Redesigning a minibinder against 7,8-dihydroneopterin aldolase

The target was 7,8-dihydroneopterin aldolase from a candidate division Zixibacteria bacterium.

Target sequence: MADKIKVSNMVFYAYHGTSSAERKTGNRFEVDVEVQADLSKAAKSDKLADTISYTRIYHMTNELFSFKKYNLIEKVGYLLADKIMEEFSPEKVTIRIRKKIPPIPGNLDHVEIEIEKP

Starting binder sequence: SEDEELERKIEIAIEMIERIARDLREAIRAAERGSRRGARLAEFYREMLAYFLRQLADLLAERARRQ

The two are predicted to dock like this:
């Protein structure tokens, strides 16, 4: 089964990071969340209670990025995946987190991690 | 509690705004001295400031709703 909900390119700003330069200048983060689940019940009932709330996914993500402090985006990604798995019990969740380099010309645009659960 | 968590988030948003405002001022001064890096950082910090101002506004509206 291939039904998915995709919340694409959620933008957050934070001073997360391991280096003193990253913590001093801050970073822009872009996050994708894909949730694989059977959407046919919601399609049949036309009720919000029968689907997975993308608004809730946004709020869960915002909580971790804006109001918690972490050194590694890997940690944030695993926590978010665990919370989504716990709350919605989907077949699969995939999370991509892009850490944009501060607006300084350089040799790369961003670092991206992709986390999949199970 | 939910009320304590809301106040914590408000405090964090305020602290972030204050920090970002200082970083923005420094970037603007560098841009005025001709720094292209300063100008690009000023653009970044303006976006970041707008982001946390929206977060704070939402939190304050939530607090007002809870009374």
């Amino acid at each position: 089964m291939a039904d998915k909900i995709k919340v694409s390119n959620m933008v957050f700003y934070a001073y997360h990071g391991t280096s003193s330069a990253e913590r001093k200048t801050g970073n822009r983060f872009e996050v994708d969340v894909e949730v694989q689940a059977d959407l046919s019940k919601a399609a049949k009932s036309d009720k919000l209670a029968d689907t997975i709330s993308y608004t809730r996914i946004y709020h869960m993500t915002n909580e971790l990025f804006s109001f918690k402090k972490y050194n590694l985006i890997e940690k944030v990604g695993y926590l978010l995946a665990d919370k989504i798995m716990e709350e919605f019990s989907p077949e699969k969740v995939t999370i991509r987190i892009r850490k944009k380099i501060p607006p300084i010309p350089g040799n790369l645009d961003h670092v991206e991690i992709e986390i999949e659960k199970p | 509690s939910e009320d304590e968590e809301l106040e914590r988030k408000i405090e964090i948003a305020i602290e972030m705004i204050e920090r970002i405002a200082r970083d923005l001022r420094e970037a603007i001064r560098a841009a005025e001295r001709g720094s292209r890096r300063g100008a690009r950082l000023a653009e970044f910090y303006r976006e970041m400031l707008a982001y946390f101002l929206r977060q704070l506004a939402d939190l304050l509206a939530e607090r007002a709703r809870r009374q």

Every structure described here, and every gain, loss or lack of change in binding, was computed rather than measured.

The first round changed arginine 40 to alanine in the binder's second helix, where the arginine lay against target Pro103. Scoring the mutation suggested unchanged binding, so the starting sequence remained the working design. Alanine made no lasting contact, and binder Gln55 lost touch with target Phe67. Both lost contacts appeared dispensable.

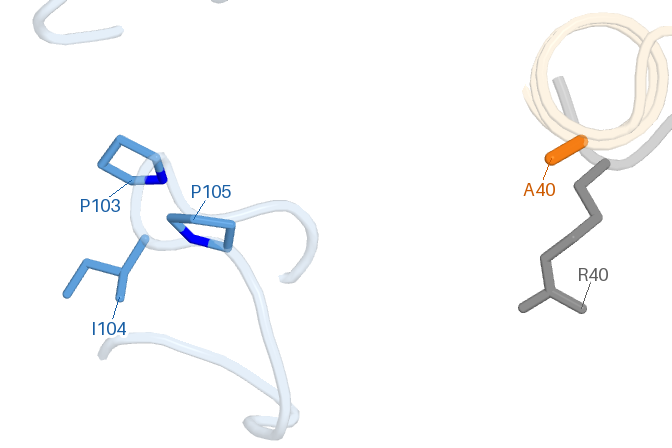
Arginine 40 (gray) to alanine (orange), with target Pro103, Ile104 and Pro105 in blue. In every panel, a dashed line is a polar contact in that particular model; only those that persist from model to model count as bonds in the text.

Round two changed arginine 8 to glutamate in the first helix. The arginine formed a salt bridge with target Glu63 and a hydrogen bond to the backbone of Phe67, but sat near the target's positive Lys68. Affinity was predicted to stay put, and the mutation was set aside. Glutamate found no stable partner; relief from repulsion may have offset the lost bonds.

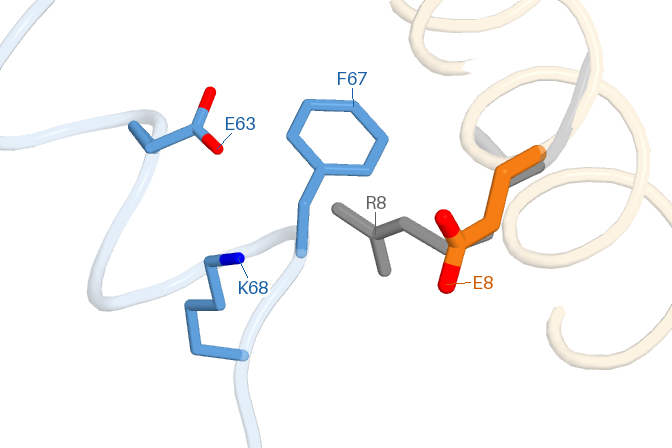
Arginine 8 to glutamate, with target Glu63, Phe67 and Lys68.

Next came leucine 59 to isoleucine, at a second-helix position resting on target Phe67. The variant showed unchanged binding in the model and was not kept. Isoleucine met the same ring, which apparently accepted either branching pattern in a nonpolar side chain of this size.

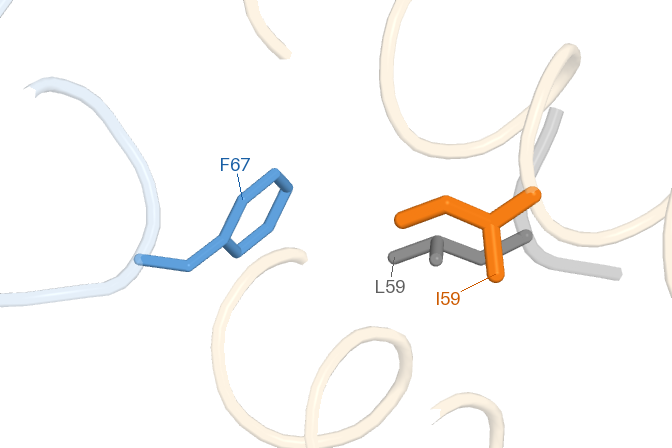
Leucine 59 to isoleucine, with target Phe67.

Round four changed arginine 19 to methionine. This first-helix arginine lay against target Tyr15 and hydrogen-bonded to the backbone of target Arg23. The calculation suggested poorer binding, so arginine stayed. The variant could not be placed reliably on the target, leaving its contacts unknown. Methionine can mimic arginine's nonpolar stem but cannot donate a hydrogen bond from its side chain, a plausible reason for the decline.

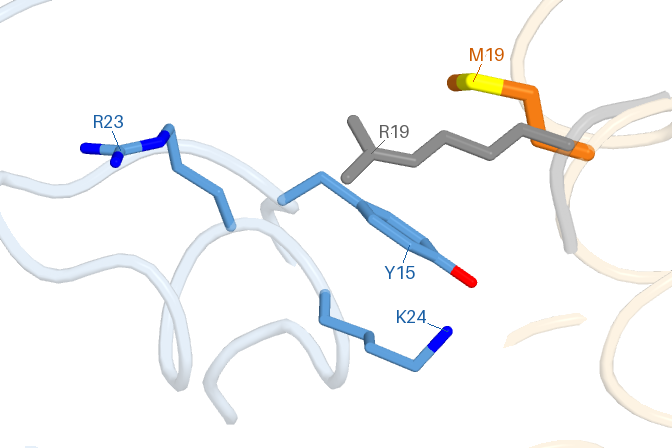
Arginine 19 to methionine, with target Tyr15, Arg23 and Lys24.

Round five changed phenylalanine 44 to histidine in the second helix, replacing a ring that touched target Tyr13, Gly26, Asn27 and Pro103. Affinity was expected to hold steady, and phenylalanine was retained. Histidine hydrogen-bonded to the backbone of target Thr25, while binder Tyr45 lost its own bond there and binder Ile20 and Asp23 let go of target Tyr15. The new bond may have helped compensate for the lost packing.

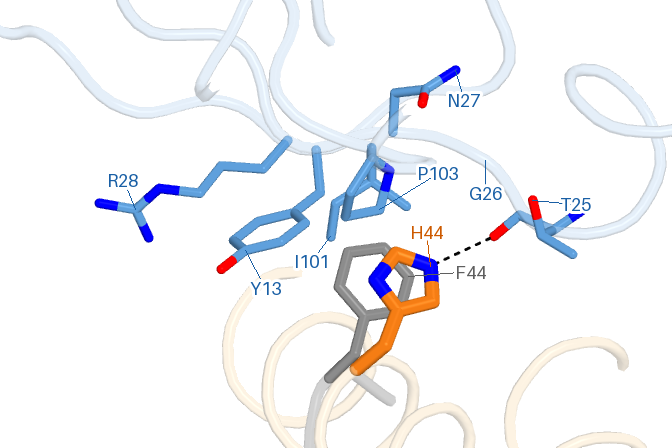
Phenylalanine 44 to histidine, with target Tyr13, Thr25, Gly26, Asn27 and Pro103.

In round six, isoleucine 12 to threonine altered a first-helix residue that only grazed target Ser66 and Phe67. The variant showed much the same predicted binding and was dropped. Threonine settled against Phe67, suggesting that this marginal position could accommodate a smaller, more polar side chain without profiting from it.

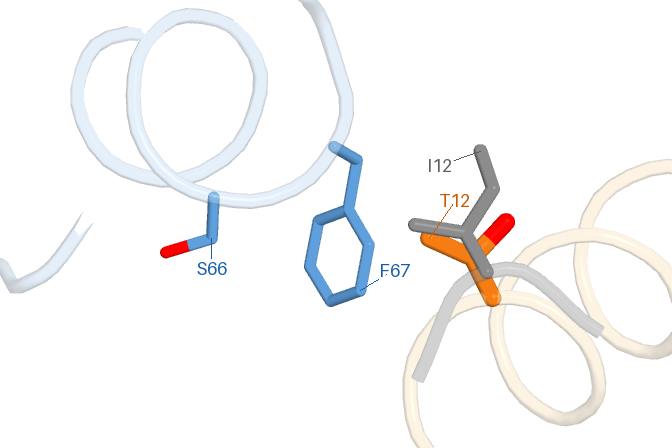
Isoleucine 12 to threonine, with target Ser66 and Phe67.

Round seven changed arginine 8 to methionine, again replacing the residue that bonded to target Glu63 and the Phe67 backbone near Lys68. Scoring pointed to unchanged binding, and the working design stood. Methionine held no steady contact, and binder Tyr45 stopped packing against target Thr25. With both acidic and nonpolar replacements tolerated, the arginine's net contribution seemed small.

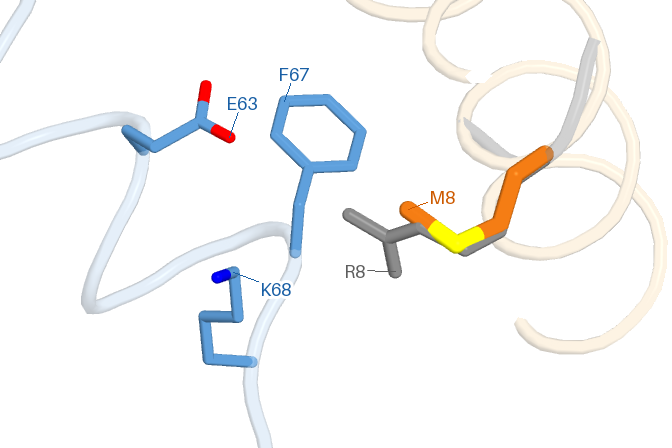
Arginine 8 to methionine, with target Glu63, Phe67 and Lys68.

Round eight changed phenylalanine 44 to alanine, at the position facing target Tyr13, Gly26, Asn27 and Pro103. Affinity was predicted to fall sharply, and the mutation was rejected. No trustworthy arrangement of the complex emerged. Since histidine had been tolerated, the likely problem was the loss of a ring, whose broad face covers surface that a methyl group cannot reach.

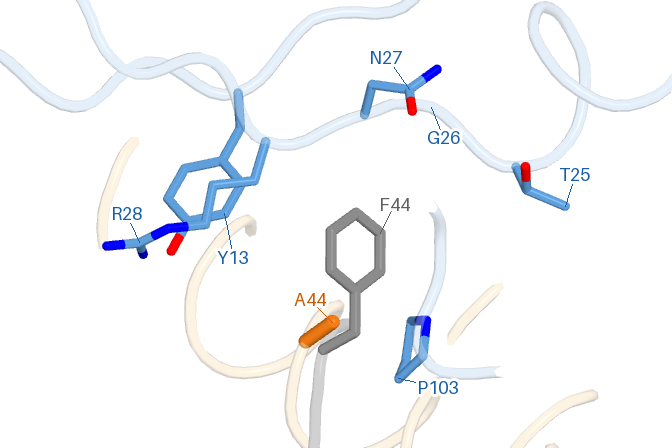
Phenylalanine 44 to alanine, with target Tyr13, Gly26, Asn27 and Pro103.

Leucine 41 to phenylalanine followed, at a second-helix site touching target Pro103. The variant showed no real change in computed binding and was not adopted. The ring reached target Thr25 and Ile104. Binder Tyr45 traded its Thr25 contacts for a backbone hydrogen bond to target Gly26, binder Met48 also met Gly26, and binder Gln55 left target Phe67. The extra bulk seemed to redistribute contacts without a net benefit.

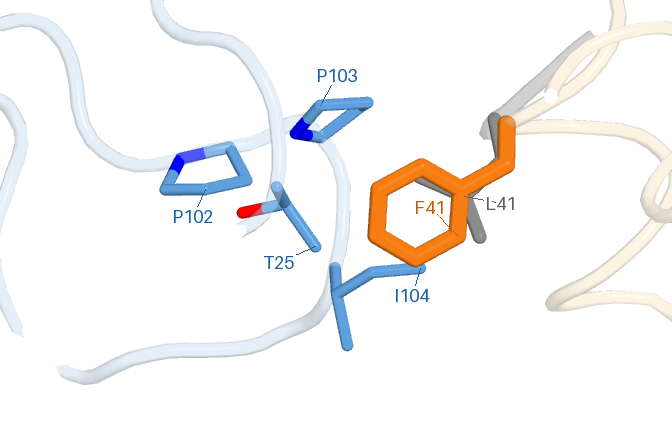
Leucine 41 to phenylalanine, with target Thr25, Pro102, Pro103 and Ile104.

Round ten changed tyrosine 51 to phenylalanine in the second helix. The tyrosine packed against target Phe12 and Tyr13 and hydrogen-bonded to target Asn62 and Ser66. Scoring suggested better binding, and this variant became the working design. Phenylalanine kept both aromatic contacts while giving up the hydrogen bonds. A hydroxyl must shed water to enter an interface, and here its bonds may not have repaid that cost.

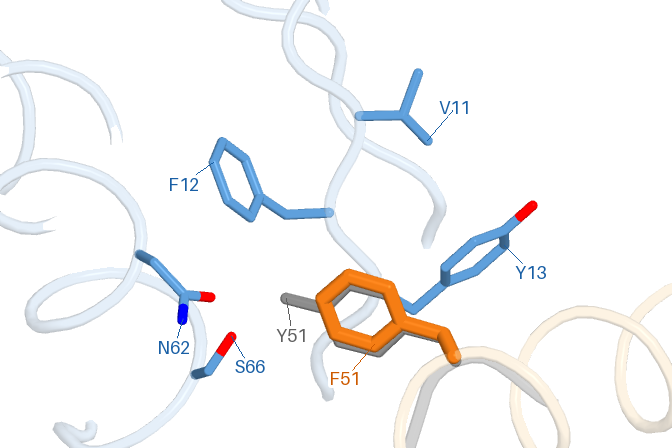
Tyrosine 51 to phenylalanine, with target Phe12, Tyr13, Asn62 and Ser66.

With Phe51 in place, round eleven changed phenylalanine 44 to tyrosine. The existing ring now touched target Tyr13, Gly26 and Asn27. Affinity was expected to decrease, so phenylalanine stayed. Tyrosine still met Tyr13 and added hydrogen bonds to the target backbone at Thr25, Gly26 and Asn27. However, binder Ile12 lost target Phe67, and binder Ile20 and Asp23 lost target Tyr15. Accommodating the longer side chain may have shifted the binder at the first helix's expense.

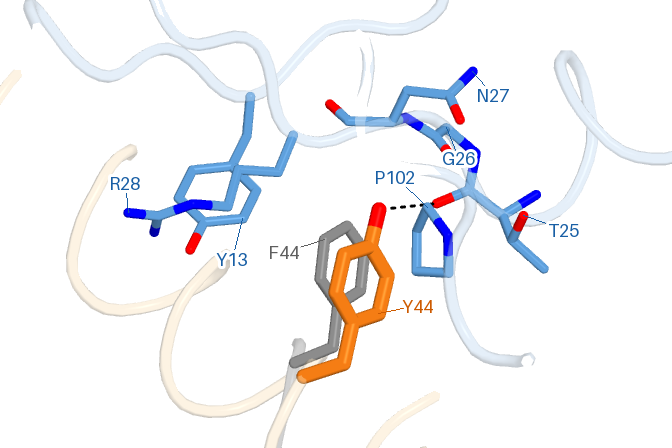
Phenylalanine 44 to tyrosine, with target Tyr13, Thr25, Gly26 and Asn27.

Round twelve changed aspartate 23 to proline in the first helix, where aspartate hydrogen-bonded to target Tyr15. The variant showed similar modelled binding and was left behind. Proline had no persistent contact, binder Ile20 lost Tyr15, and binder Tyr45 lost its bond to target Thr25, while binder Phe44 exchanged target Gly26 for Thr25. Proline usually disturbs helices, and the contacts did not explain why it was tolerated.

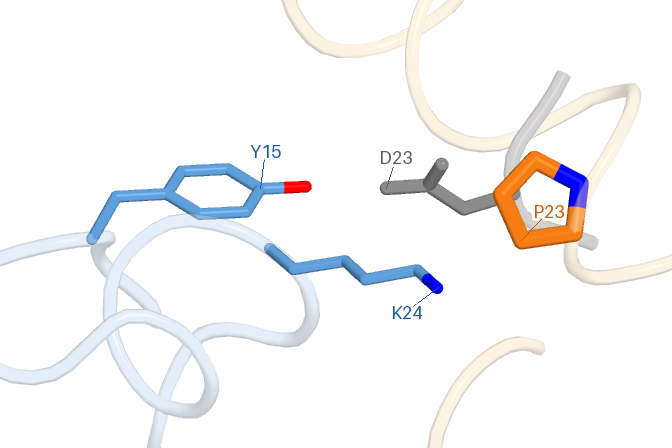
Aspartate 23 to proline, with target Tyr15 and Lys24.

Round thirteen changed methionine 48 to tyrosine, replacing a second-helix side chain that lay across target Tyr13, Ala14 and Tyr15. The calculation suggested much poorer binding, and methionine was retained. Tyrosine touched the same three residues and added a hydrogen bond to the Tyr15 backbone, but binder Ile20 parted from Tyr15 and binder Phe52 from Tyr13. A rigid ring probably crowded a space that flexible methionine fitted closely.

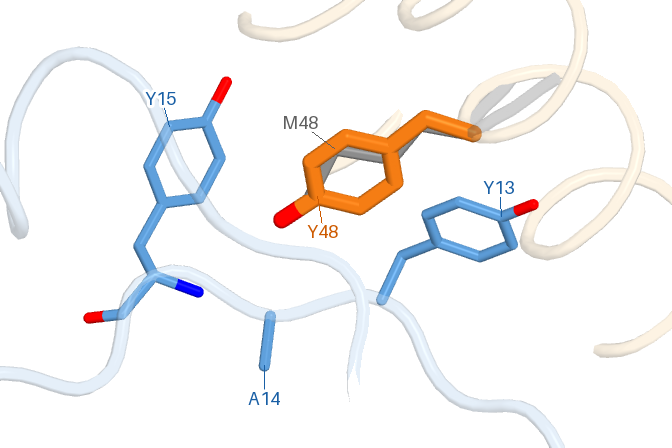
Methionine 48 to tyrosine, with target Tyr13, Ala14 and Tyr15.

In round fourteen, glutamate 47 to aspartate shortened a second-helix side chain that hydrogen-bonded to target Tyr13. Affinity was predicted to remain level, and glutamate stayed. Aspartate touched Tyr13 without making the bond, which implied that the bond contributed little, perhaps because water could satisfy the same groups.

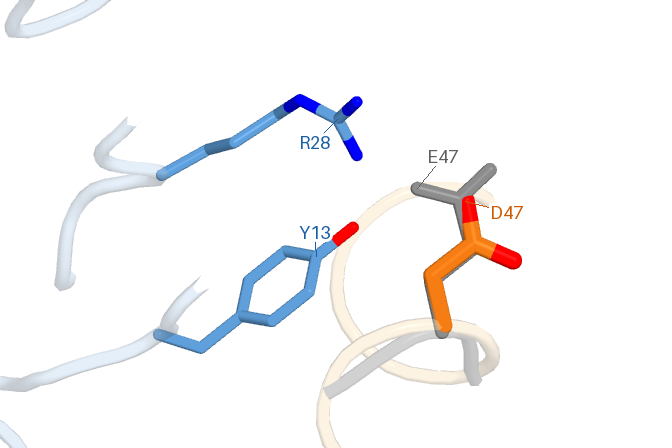
Glutamate 47 to aspartate, with target Tyr13 and Arg28.

Round fifteen changed glutamate 5 to histidine, early in the first helix, where the glutamate sat near another negative residue, target Glu63. The variant showed unchanged predicted binding and was not carried forward. Histidine replaced the like-charge pairing with a hydrogen bond to Glu63, but at this probably water-exposed edge neither interaction seemed to count for much.

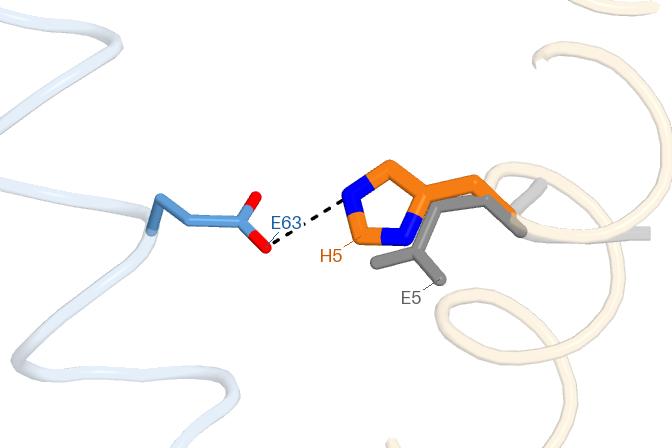
Glutamate 5 to histidine, with target Glu63.

Round sixteen changed lysine 9 to tyrosine, one turn along that helix. The lysine formed a salt bridge with target Glu63 and leaned on target Phe67. Scoring suggested far weaker binding, and the mutation was discarded. The variant's placement was too uncertain to assign contacts. Lysine probably suited the site by offering both a hydrocarbon stem to the ring and a positive tip to the acid, a combination tyrosine lacks.

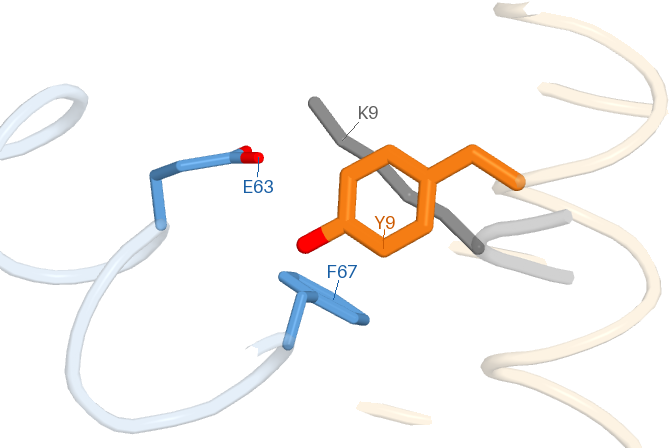
Lysine 9 to tyrosine, overlaid on the working design's pose, with target Glu63 and Phe67.

Round seventeen changed phenylalanine 52 to tryptophan in the second helix, where phenylalanine rested against target Tyr13. Affinity was predicted to increase, and the mutation joined the working design. Tryptophan hydrogen-bonded to the Tyr13 backbone and packed against target Ser66 and Phe67. Its larger ring system, which carries a hydrogen-bond donor, probably helped by bridging the target's strand and neighboring helix.

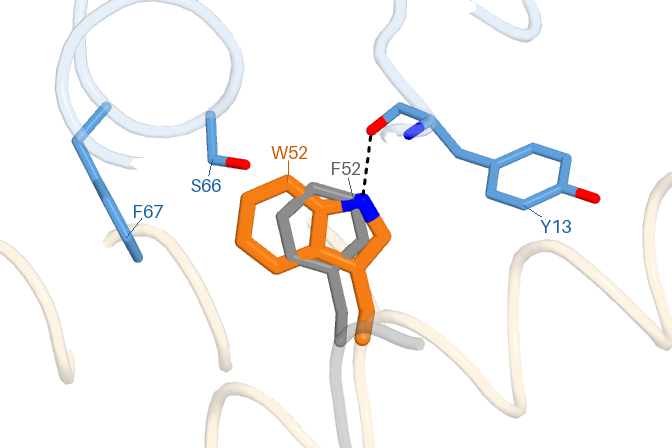
Phenylalanine 52 to tryptophan, with target Tyr13, Ser66 and Phe67.

The best design thus combined tyrosine 51 to phenylalanine with phenylalanine 52 to tryptophan. It was predicted to bind far better than the starting design, with a confidently modelled interface.

Final binder sequence: SEDEELERKIEIAIEMIERIARDLREAIRAAERGSRRGARLAEFYREMLAFWLRQLADLLAERARRQ

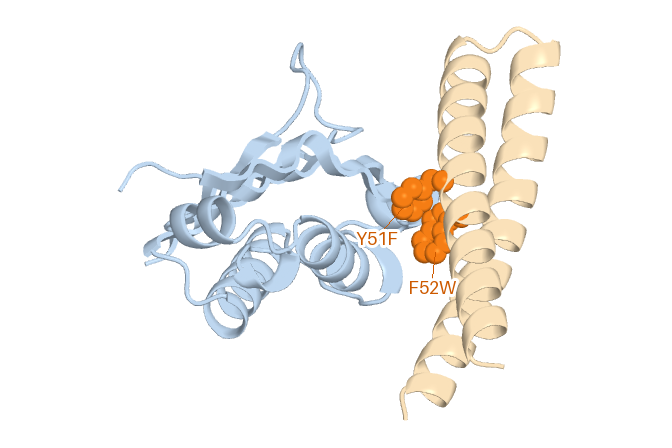
The final complex, with the target pale blue, the binder pale orange, and binder Phe51 and Trp52 as orange spheres.

Overall, the predictions favored a closely fitted, largely nonpolar second helix against target Phe12, Tyr13, Tyr15 and Phe67. On the binder, that meant a ring without a hydroxyl at position 51, tryptophan reaching the target backbone from 52, flexible methionine at 48, and a compact ring at 44, either phenylalanine or histidine. In the first helix they favored Lys9 and Arg19, long positive side chains that each paired packing on a target ring with a polar bond. Binder positions 5, 8, 12, 23, 40, 41, 47 and 59 tolerated the replacements tried but gained nothing from them.

The predictions argued against removing the ring at 44, replacing Arg19 with methionine, or putting tyrosine at 9, 44 or 48. Extra hydrogen bonds alone were a poor guide: the added bond that accompanied a predicted gain came with new packing and left the core contacts in place.